The target is a YjgF-like protein, or possibly one domain of it: MSLAPVHTADAPAAVGPYSQAIKTDSLVFLSGCIPLVPATMKVIEGGIEEQTEQAFRNFQAVLKESGCQLTDVAKTTVFLQSLGDFAAVNAIYSRVFGDHKPARSCVEVAKLPLGVLFEIEGIAVLPKKA

We start from this antibody Fv, numbered sequentially along each chain: VH: QVQLKESGPGLVAPSQSLSITCTVSGFSLTNYVVNWVRQPPGKGLEWLGMIRSDGDTYYNSALKSRLSISKDNSKSQVFLKMNSLHTDDTARYYCARNRLTVMAYWGQGTTLTVSS VL: DIQMTQSPASLSASVGETVTITCRASGNIRDYLAWYQQKQGKSPQLLVYYADDLADGVPSRFSGSGSGTQYSLKINSLQPEDFGSYYCQHHYSPPFTFGGGTKLEIK

Computed backbone of the complex, before any changes:
């Protein structure tokens, strides 16, 4: 058994000592996704709604490259600059996951990278092959 | 409510300069990208350029030497300037604000005619 | 710069038919493809972004698809109000070029 790094150009490049995700035999560990636009590596313009949507797009791109769907996500951790944004974030989160409800932590933090408003990380379970 | 409105001179002679103003409301120019797009009569859409929230500008490569985009955040105005006008620059000029990276909100456009 | 080649340039169809408009990008745009509808005398309106996401209020008879350099807009069960022009545009990285447009006429 070995750890397999995940990389896709459909999500922001890993520009430091980390991988976009790490696959094991059964689990995928996704790095925190912030609202960078992959093509430009700049924070998406707009407020919390735009940032949450872009971060989820990045998260889904890494999931897809890992061989997982949203329904394979077992755990999320949501980091917010302000819990005052919780209702707006929760509406988008609910739309993204639909009927699937991962285990979740949501916390307010002192700072996020590049001054962003939203970050999400997760753990997914690899689907079994036929 | 997000709104954009273009205003310009209407008619300009060849070789002169164009200045069109986009006045925006319902959002801050410090937070969103505004694009300029034109459409010659009976023809398609042509992206001209954009100005980002931080003031960085990007231009259509073919027109870059003649275009300048600027803004005044406090007046909620974005400006398009085009030099050395030709009759081919006759078009309807639109400004549009991004949502995410797409132009989700458009002004009604203003017509420029370049004629001698 | 990425160029967009859109086809067909014009299309005639009857109400109730299904039509498909295509766009080819000169480089990989990674699903950053938008479709706009423009009715005569009006401003363009966003229909689709990210290749297959419908903008708010767009009827479900519209759908986008594709990946890489090849993308399509499909209109199922064409309605009289769908008459007009359609444009694709990539939204991957500046410059954000448009396709040449497709004029859809209802027979």
């Amino acid at each position: 058994m070995s750890l397999a790094p995940v990389h896709t150009a459909d999500a922001p490049a890993a520009v430091g000592p980390y991988s976009q995700a790490i696959k094991t035999d059964s689990l995928v560990f996704l790095s925190g996704c912030i609202p960078l636009v992959p093509a430009t590596m700049k924070v998406i313009e707009g407020g919390i709604e735009e940032q949450t949507e872009q971060a989820f797009r990045n998260f889904q791109a890494v999931l897809k490259e890992s061989g997982c769907q949203l329904t394979d996500v077992a755990k999320t951790t949501v980091f917010l600059q302000s819990l005052g944004d919780f209702a707006a974030v929760n509406a988008i989160y609910s739309r993204v996951f639909g009927d699937h409800k991962p285990a979740r932590s949501c916390v307010e933090v002192a700072k996020l990278p590049l001054g962003v408003l939203f970050e999400i990380e997760g753990i997914a379970v690899l689907p079994k092959k036929a | 409510q997000v709104q954009l409105k273009e205003s310009g001179p209407g008619l300009v002679a060849p070789s002169q300069s164009l200045s069109i103003t986009c006045t925006v409301s319902g959002f801050s120019l410090t937070n969103y990208v505004v694009n300029w797009v034109r459409q010659p009569p009976g023809k398609g859409l042509e992206w001209l350029g954009m100005i980002r929230s931080d003031g960085d500008t990007y231009y259509n490569s073919a027109l870059k030497s003649r275009l300048s985009i600027s803004k005044d955040n406090s007046k909620s105005q974005v400006f398009l300037k085009m030099n050395s006008l030709h009759t081919d620059d006759t078009a309807r000029y639109y400004c549009a604000r991004n949502r995410l990276t797409v132009m989700a909100y458009w002004g009604q456009g203003t017509t420029l005619t370049v004629s001698s | 710069d990425i160029q967009m080649t859109q086809s067909p340039a014009s299309l005639s169809a009857s109400v109730g038919e299904t039509v498909t408009i295509t766009c080819r990008a000169s480089g990989n745009i990674r699903d950053y493809l938008a479709w706009y509808q423009q009715k005569q005398g009006k401003s363009p309106q966003l229909l689709v972004y990210y290749a297959d996401d419908l903008a708010d209020g767009v009827p479900s008879r519209f759908s986008g698809s594709g990946s890489g350099t090849q993308y399509s807009l499909k209109i199922n069960s064409l309605q009289p109000e769908d008459f007009g022009s359609y444009y694709c545009q990539h939204h991957y990285s500046p410059p954000f070029t448009f396709g040449g447009g497709t004029k859809l006429e209802i027979k």

All the structures and binding outcomes that follow come from computation, and none is a measurement.

Our first mutant pairs heavy-chain N98E with light-chain Y50F. N98, in CDR-H3, has no lasting contact with the target, while Y50, in CDR-L2, hydrogen-bonds to Q54 and rests against R57, both on a target helix. The mutant ranks better than the starting design and becomes our reference, keeping both substitutions. F50 still meets R57 but gives up the hydrogen bond, and E98 makes no stable contact, so the contacts don't explain the gain.

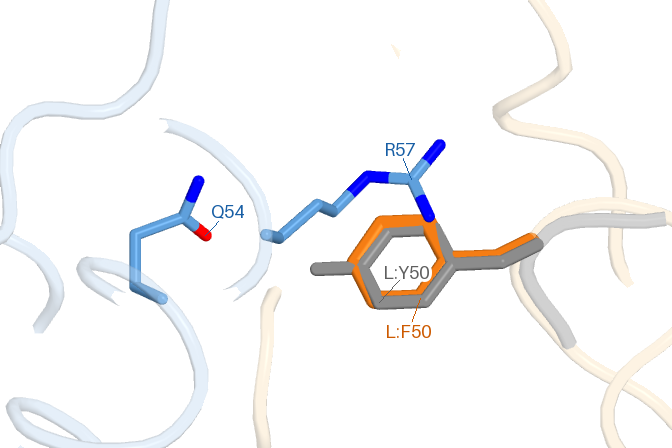
Light-chain Y50F beside target Q54 and R57, with the old side chain gray, the new one orange and the target's residues blue. Only one of the repeated predictions is pictured each time, with dashes for its possible hydrogen bonds; the text follows the consensus of the predictions, so the two can differ.

Next comes heavy-chain Y32T with light-chain P94F. Y32, in CDR-H1, lies against target G46 and E50 and hydrogen-bonds to E50; P94, in CDR-L3, only grazes target T40. We expect a far weaker binder than the reference. No reliable complex emerges. Threonine is probably too short to replace the tyrosine, though the bulky phenylalanine could also be responsible.

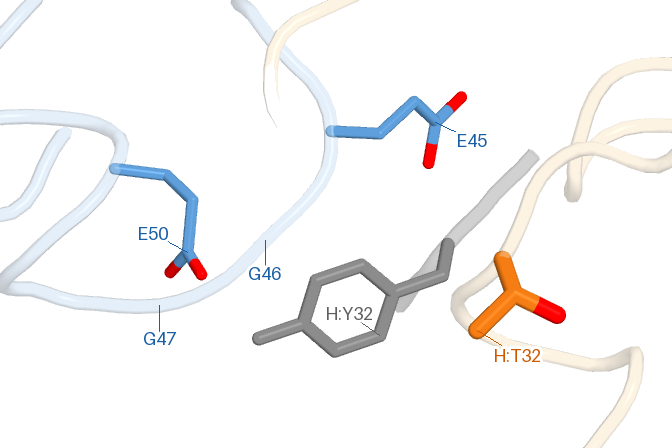
Heavy-chain Y32T with target E45, G46, G47 and E50.

Now take light-chain S93T, in CDR-L3, where the serine brushes the target loop at A39 and T40. The ranking is about the same, and the reference stays. Threonine settles against A39, and light-chain D53 gains a salt bridge to target R57. There seems to be room for an extra methyl group, but little reward for it.

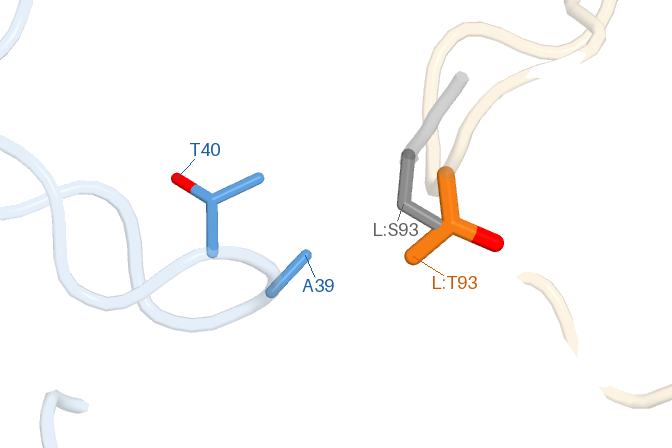
Light-chain S93T near target A39 and T40.

The light chain has its own Y32, in CDR-L1, lightly touching target V37, P38, Q54 and R57. With Y32F, the mutant ranks worse. The phenylalanine holds no consistent contact, and heavy-chain R52 stops leaning on target E45. Since only a hydroxyl has been removed, that group may help seat the ring beside the polar target helix.

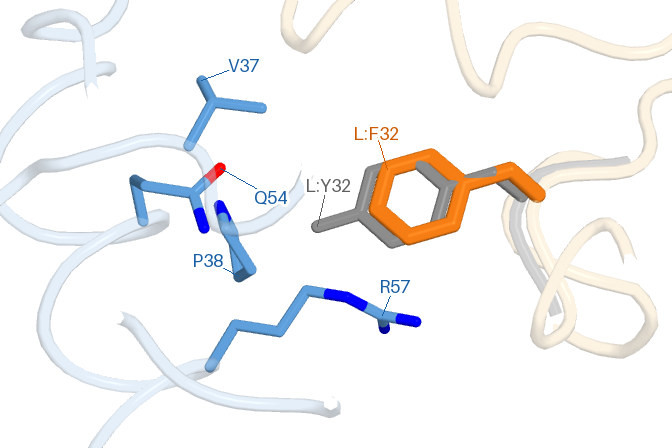
Light-chain Y32F among target V37, P38, Q54 and R57.

One position earlier, light-chain D31W replaces an aspartate that just reaches target R57. This mutant is expected to be a weaker binder. The tryptophan lies against target D10 instead. A plausible reading is that a negative charge near the arginine is worth more than a large ring beside an acid.

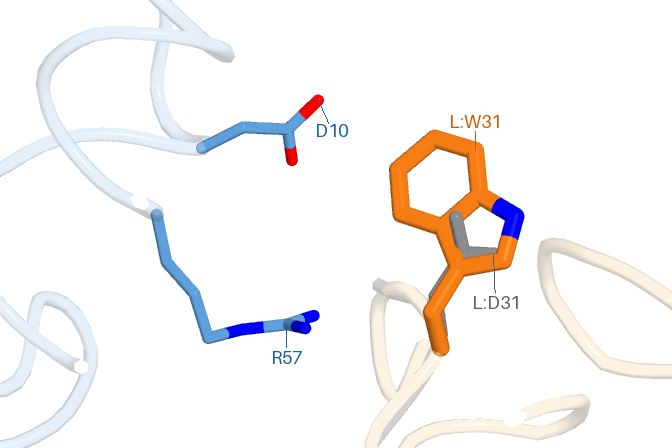
Light-chain D31W with target D10 and R57.

Back on the heavy chain, we try Y58N/R97G. Y58, in CDR-H2, skims target K42, and R97, at the base of CDR-H3, forms a salt bridge with target E50. The pair ranks worse than the reference. Neither new residue engages the target, and heavy-chain R99 loses its salt bridge to target E53 while coming to rest on E50. Poorer charge pairing with this acidic helix is a likely cause, although the substitutions aren't tested separately.

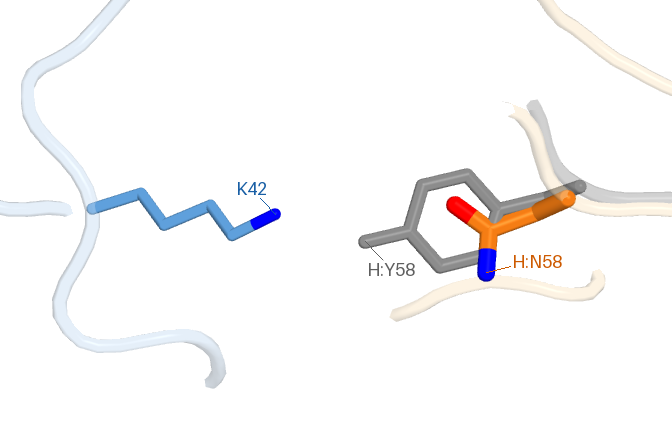
Heavy-chain Y58N beside target K42.

Consider heavy-chain V33H with light-chain F50R. V33, in CDR-H1, sits against E45 in a target loop, and F50 against target R57. Here the ranking is far worse, and the modelling finds no convincing placement for the antibody. An arginine facing R57 could repel it, and histidine could crowd E45, but we can't tell which matters.

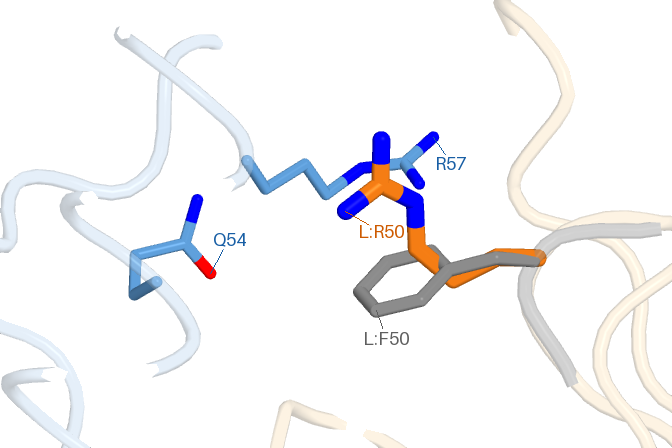
Light-chain F50R laid onto the earlier design's pose, with target Q54 and R57.

The next mutant is heavy-chain N31F/S53N. N31, in CDR-H1, makes a backbone-to-backbone hydrogen bond with target G46, and S53, in CDR-H2, hydrogen-bonds to target E45, with backbone as well as side-chain atoms involved. Predicted binding is essentially unchanged, so we keep the reference.

F31 preserves the backbone bond, which needs no particular side chain, while N53 hardly reaches E45. Heavy-chain R52 and R99 lose their salt bridges to target E45 and E53, and heavy-chain E98 comes close to the like charge of E45. In exchange, heavy-chain D54 pairs with target K42, and heavy-chain L100 gains a backbone hydrogen bond to E45. Gains and losses may simply cancel.

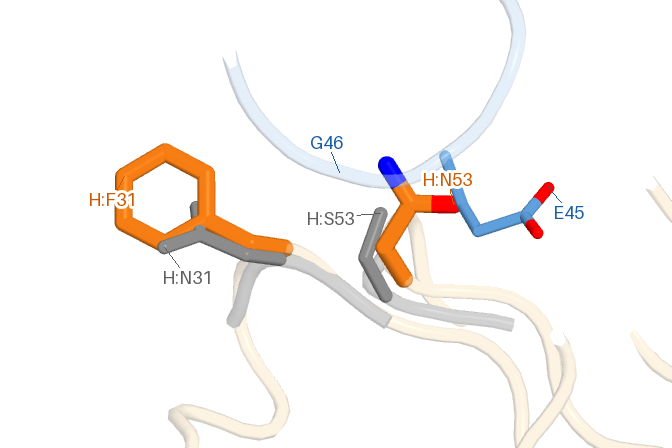
Heavy-chain N31F/S53N with target E45 and G46.

Now we combine heavy-chain V33N with light-chain Y92V. The valine contacts target E45, and Y92, in CDR-L3, covers target A39. A far weaker binder is expected. N33 still touches E45 but forms no hydrogen bond, and V92 only brushes A39 and target T40. Heavy-chain R52 and S53 loosen their hold on E45, and light-chain R30 trades its salt bridge with target D10 for a hydrogen bond to the backbone of target A9. The disturbance spans both chains, so either substitution may contribute.

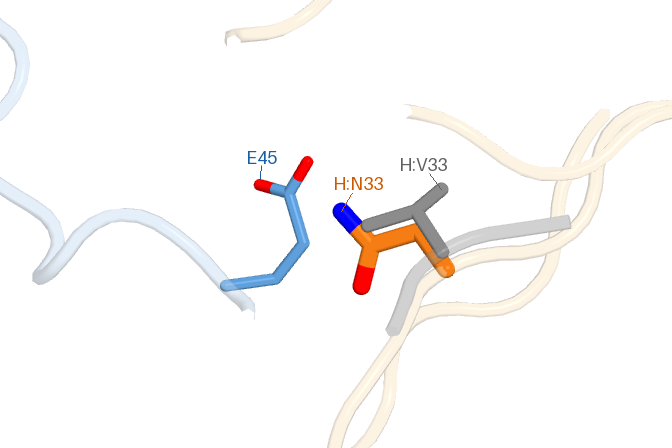
Heavy-chain V33N beside target E45.

What about heavy-chain S53K with light-chain Y92W? Again, the serine hydrogen-bonds to target E45 and the tyrosine lies over target A39. This one ranks worse. W92 extends its contact to target P38, and light-chain Y32 gains a hydrogen bond to target Q54 and contact with R57. But K53 rests on E45 without making a salt bridge, and heavy-chain Y32 lets go of target E50. The heavy-chain losses perhaps outweigh the light-chain gains.

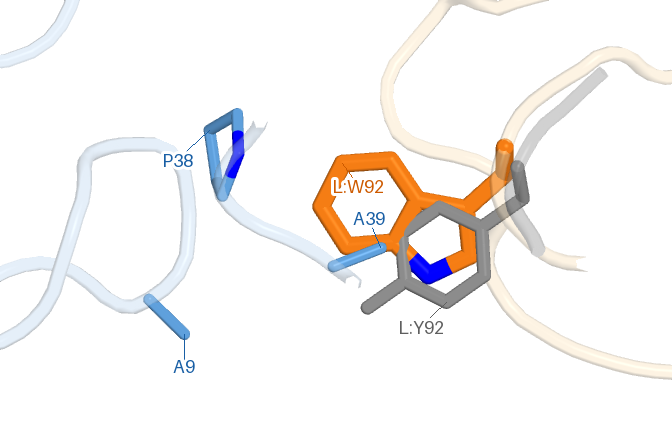
Light-chain Y92W with target A9, P38 and A39.

We turn to heavy-chain L100K with light-chain F50L. L100, in CDR-H3, nestles against target E50 and E53, and F50 meets R57 on the same helix. The mutant ranks far worse, with no dependable bound structure. Lysine might seem a natural partner for glutamates, but the leucine may be filling a sheltered space where charge is costly. Losing the flat ring beside R57 is another possible cause.

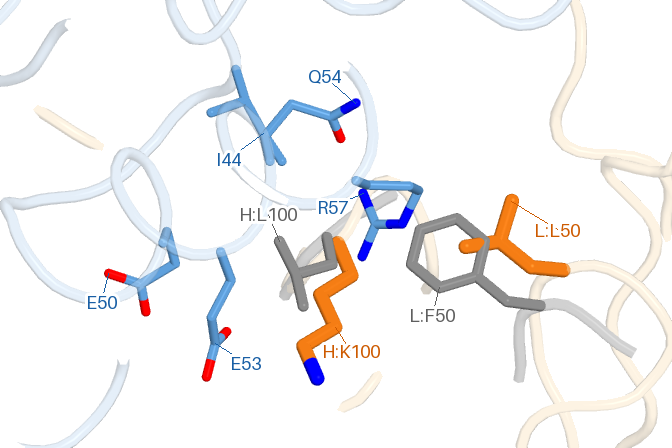
Heavy-chain L100K and light-chain F50L with target I44, E50, E53, Q54 and R57.

Light-chain F50A changes only that ring, the one lying against target R57. The result is expected to be a weaker binder. Alanine scarcely reaches the arginine, and heavy-chain R52 again eases off target E45. Aromatic faces interact well with arginine's flat, charged end, and this single substitution suggests that the ring is useful here.

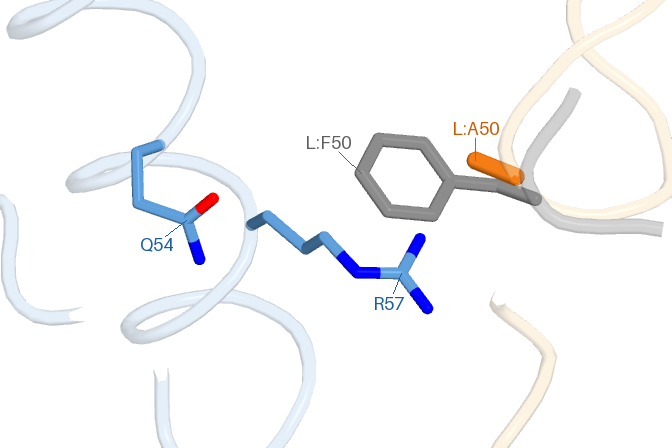
Light-chain F50A near target Q54 and R57.

In light-chain Y92F/S93W, we change the tyrosine over target A39 and the serine that grazes A39 and T40. The ranking comes out worse. F92 keeps its contact, W93 presses against both target residues, and light-chain D53 forms a salt bridge with target R57. These contacts don't account for the decline; added touching is no guarantee of a better prediction.

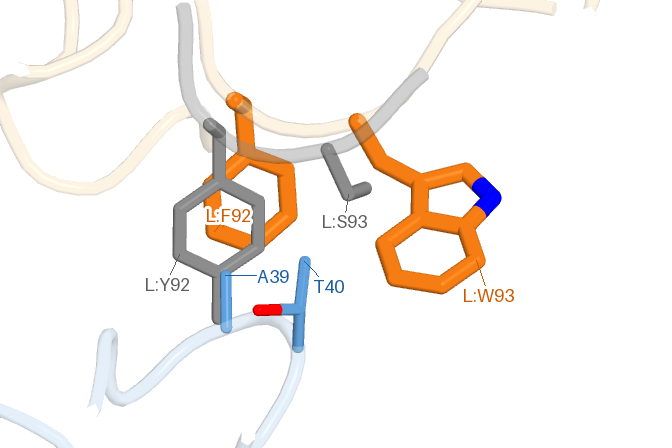
Light-chain Y92F/S93W with target A39 and T40.

Next is heavy-chain V33S alone, at the valine that sits against target E45. This mutant is expected to be a stronger binder, and it becomes the reference. S33 hydrogen-bonds to E45, with both backbone and side-chain atoms taking part. Heavy-chain S53 draws closer to E45 and heavy-chain R99 to target E50, although heavy-chain R52 lies less snugly on E45 and heavy-chain E98 nears its negative charge.

A small hydroxyl probably gives the glutamate a partner that valine could not. Polarity alone may not suffice, since the larger asparagine made no such bonds, albeit alongside another substitution.

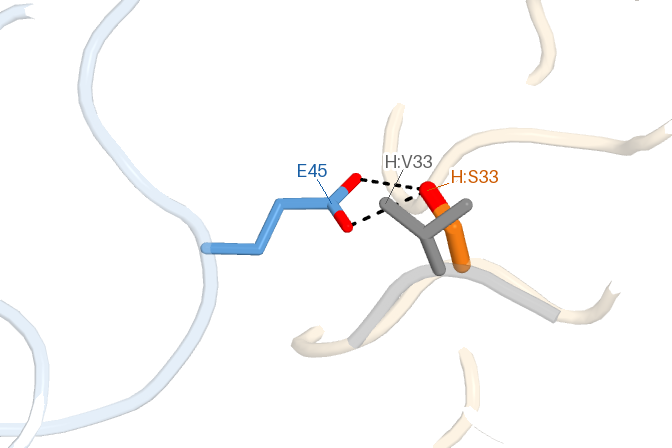
Heavy-chain V33S beside target E45.

From this reference we make heavy-chain E98D/L100A. E98 sits near the like charge of target E45, and L100 now contacts target I44 as well as E50 and E53. The mutant ranks far worse. D98 remains near E45, A100 only skims I44 and target R57, and heavy-chain S53 loses its close fit against E45. With the charge unchanged, the space vacated by leucine is the likelier explanation, though it isn't isolated.

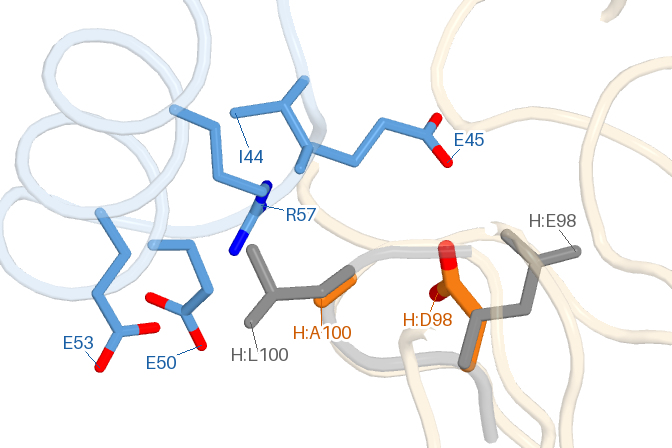
Heavy-chain E98D/L100A with target I44, E45, E50, E53 and R57.

Now we pair heavy-chain Y32E with light-chain Y32V. The heavy-chain tyrosine lies on target G46 and E50 and hydrogen-bonds to E50; the light-chain one lightly touches target V37, P38, Q54 and R57. The prediction is a far weaker binder, and no trustworthy complex is found. Both rings are gone, and the new glutamate would face target E50, so lost packing and charge repulsion may both play a part.

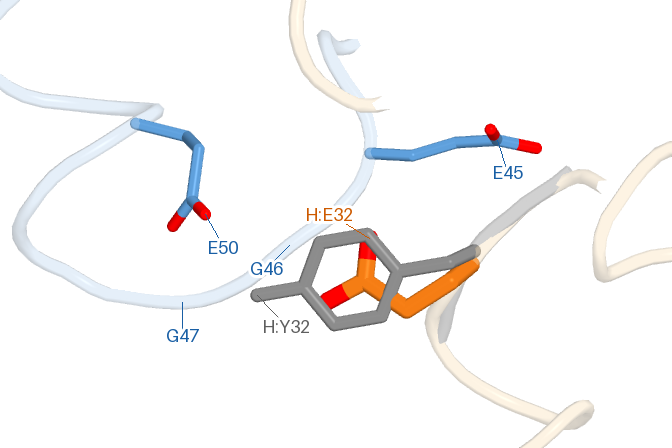
Heavy-chain Y32E laid onto the earlier design's pose, with target E45, G46, G47 and E50.

Then there is light-chain F50Y/F96W. F50 rests against target R57, while F96, in CDR-L3, has no persistent target contact. This mutant ranks better and takes over as the reference. Y50 stays against R57 without recovering its hydrogen bond to target Q54, and W96 makes no stable contact, so the contacts leave the gain unexplained. Tryptophan might brace the binding loops from within, but neither substitution can claim the credit alone.

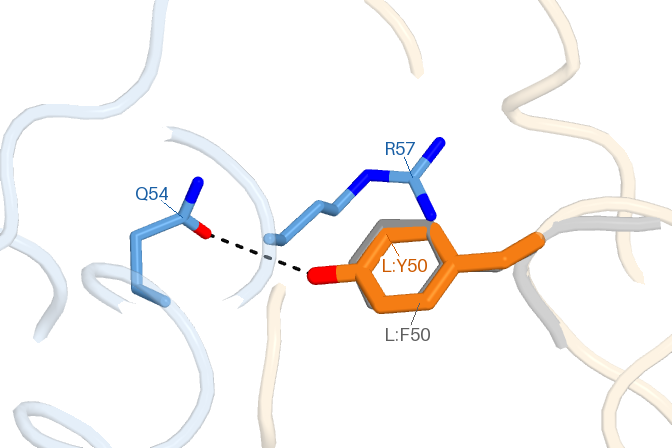
Light-chain F50Y with target Q54 and R57.

That mutant is the best design overall. It ranks far better than the start, and its interface is predicted with confidence. It carries heavy-chain V33S/N98E and light-chain F96W, with light-chain position 50 back at its original tyrosine.

Here is its sequence: VH: QVQLKESGPGLVAPSQSLSITCTVSGFSLTNYSVNWVRQPPGKGLEWLGMIRSDGDTYYNSALKSRLSISKDNSKSQVFLKMNSLHTDDTARYYCARERLTVMAYWGQGTTLTVSS VL: DIQMTQSPASLSASVGETVTITCRASGNIRDYLAWYQQKQGKSPQLLVYYADDLADGVPSRFSGSGSGTQYSLKINSLQPEDFGSYYCQHHYSPPWTFGGGTKLEIK

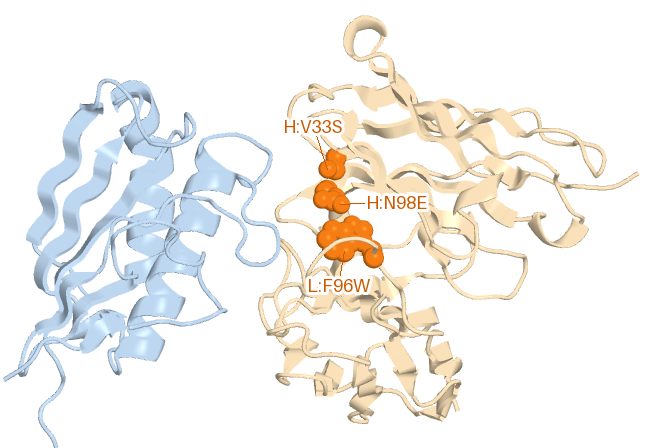
The whole final complex, with the target pale blue, the binder pale orange and the side chains that differ from the start as orange spheres.

So what does this target want? Along its loop from K42 to G46, the predictions favor small hydrogen-bonding side chains around E45, namely serines at heavy-chain 33 and 53. Heavy-chain R52 and D56 supply opposite charges for target E45 and K42. Heavy-chain 31 binds target G46 through its backbone and seems tolerant of a different side chain.

On the target helix, they favor heavy-chain Y32 hydrogen-bonding to E50, heavy-chain R99 pairing with E50 and E53, and a hydrophobic leucine at heavy-chain 100 against those glutamates and I44. Target R57 is best served by an aromatic ring at light-chain 50, with light-chain D31 and Y32 retained nearby. Light-chain R30 pairs with target D10, and light-chain Y92 covers target A39. Heavy-chain E98 and light-chain W96 belong to improved mutants, but their roles remain uncertain.

The predictions discourage shrinking the ring at light-chain 50, removing the hydroxyl from light-chain Y32, and putting tryptophan at light-chain 31. With less certainty, because the substitutions came in pairs, they also argue against replacing heavy-chain Y32, R97 or L100, setting like charges opposite target E50 or R57, and adding bulk at heavy-chain 33 or light-chain 92 and 93.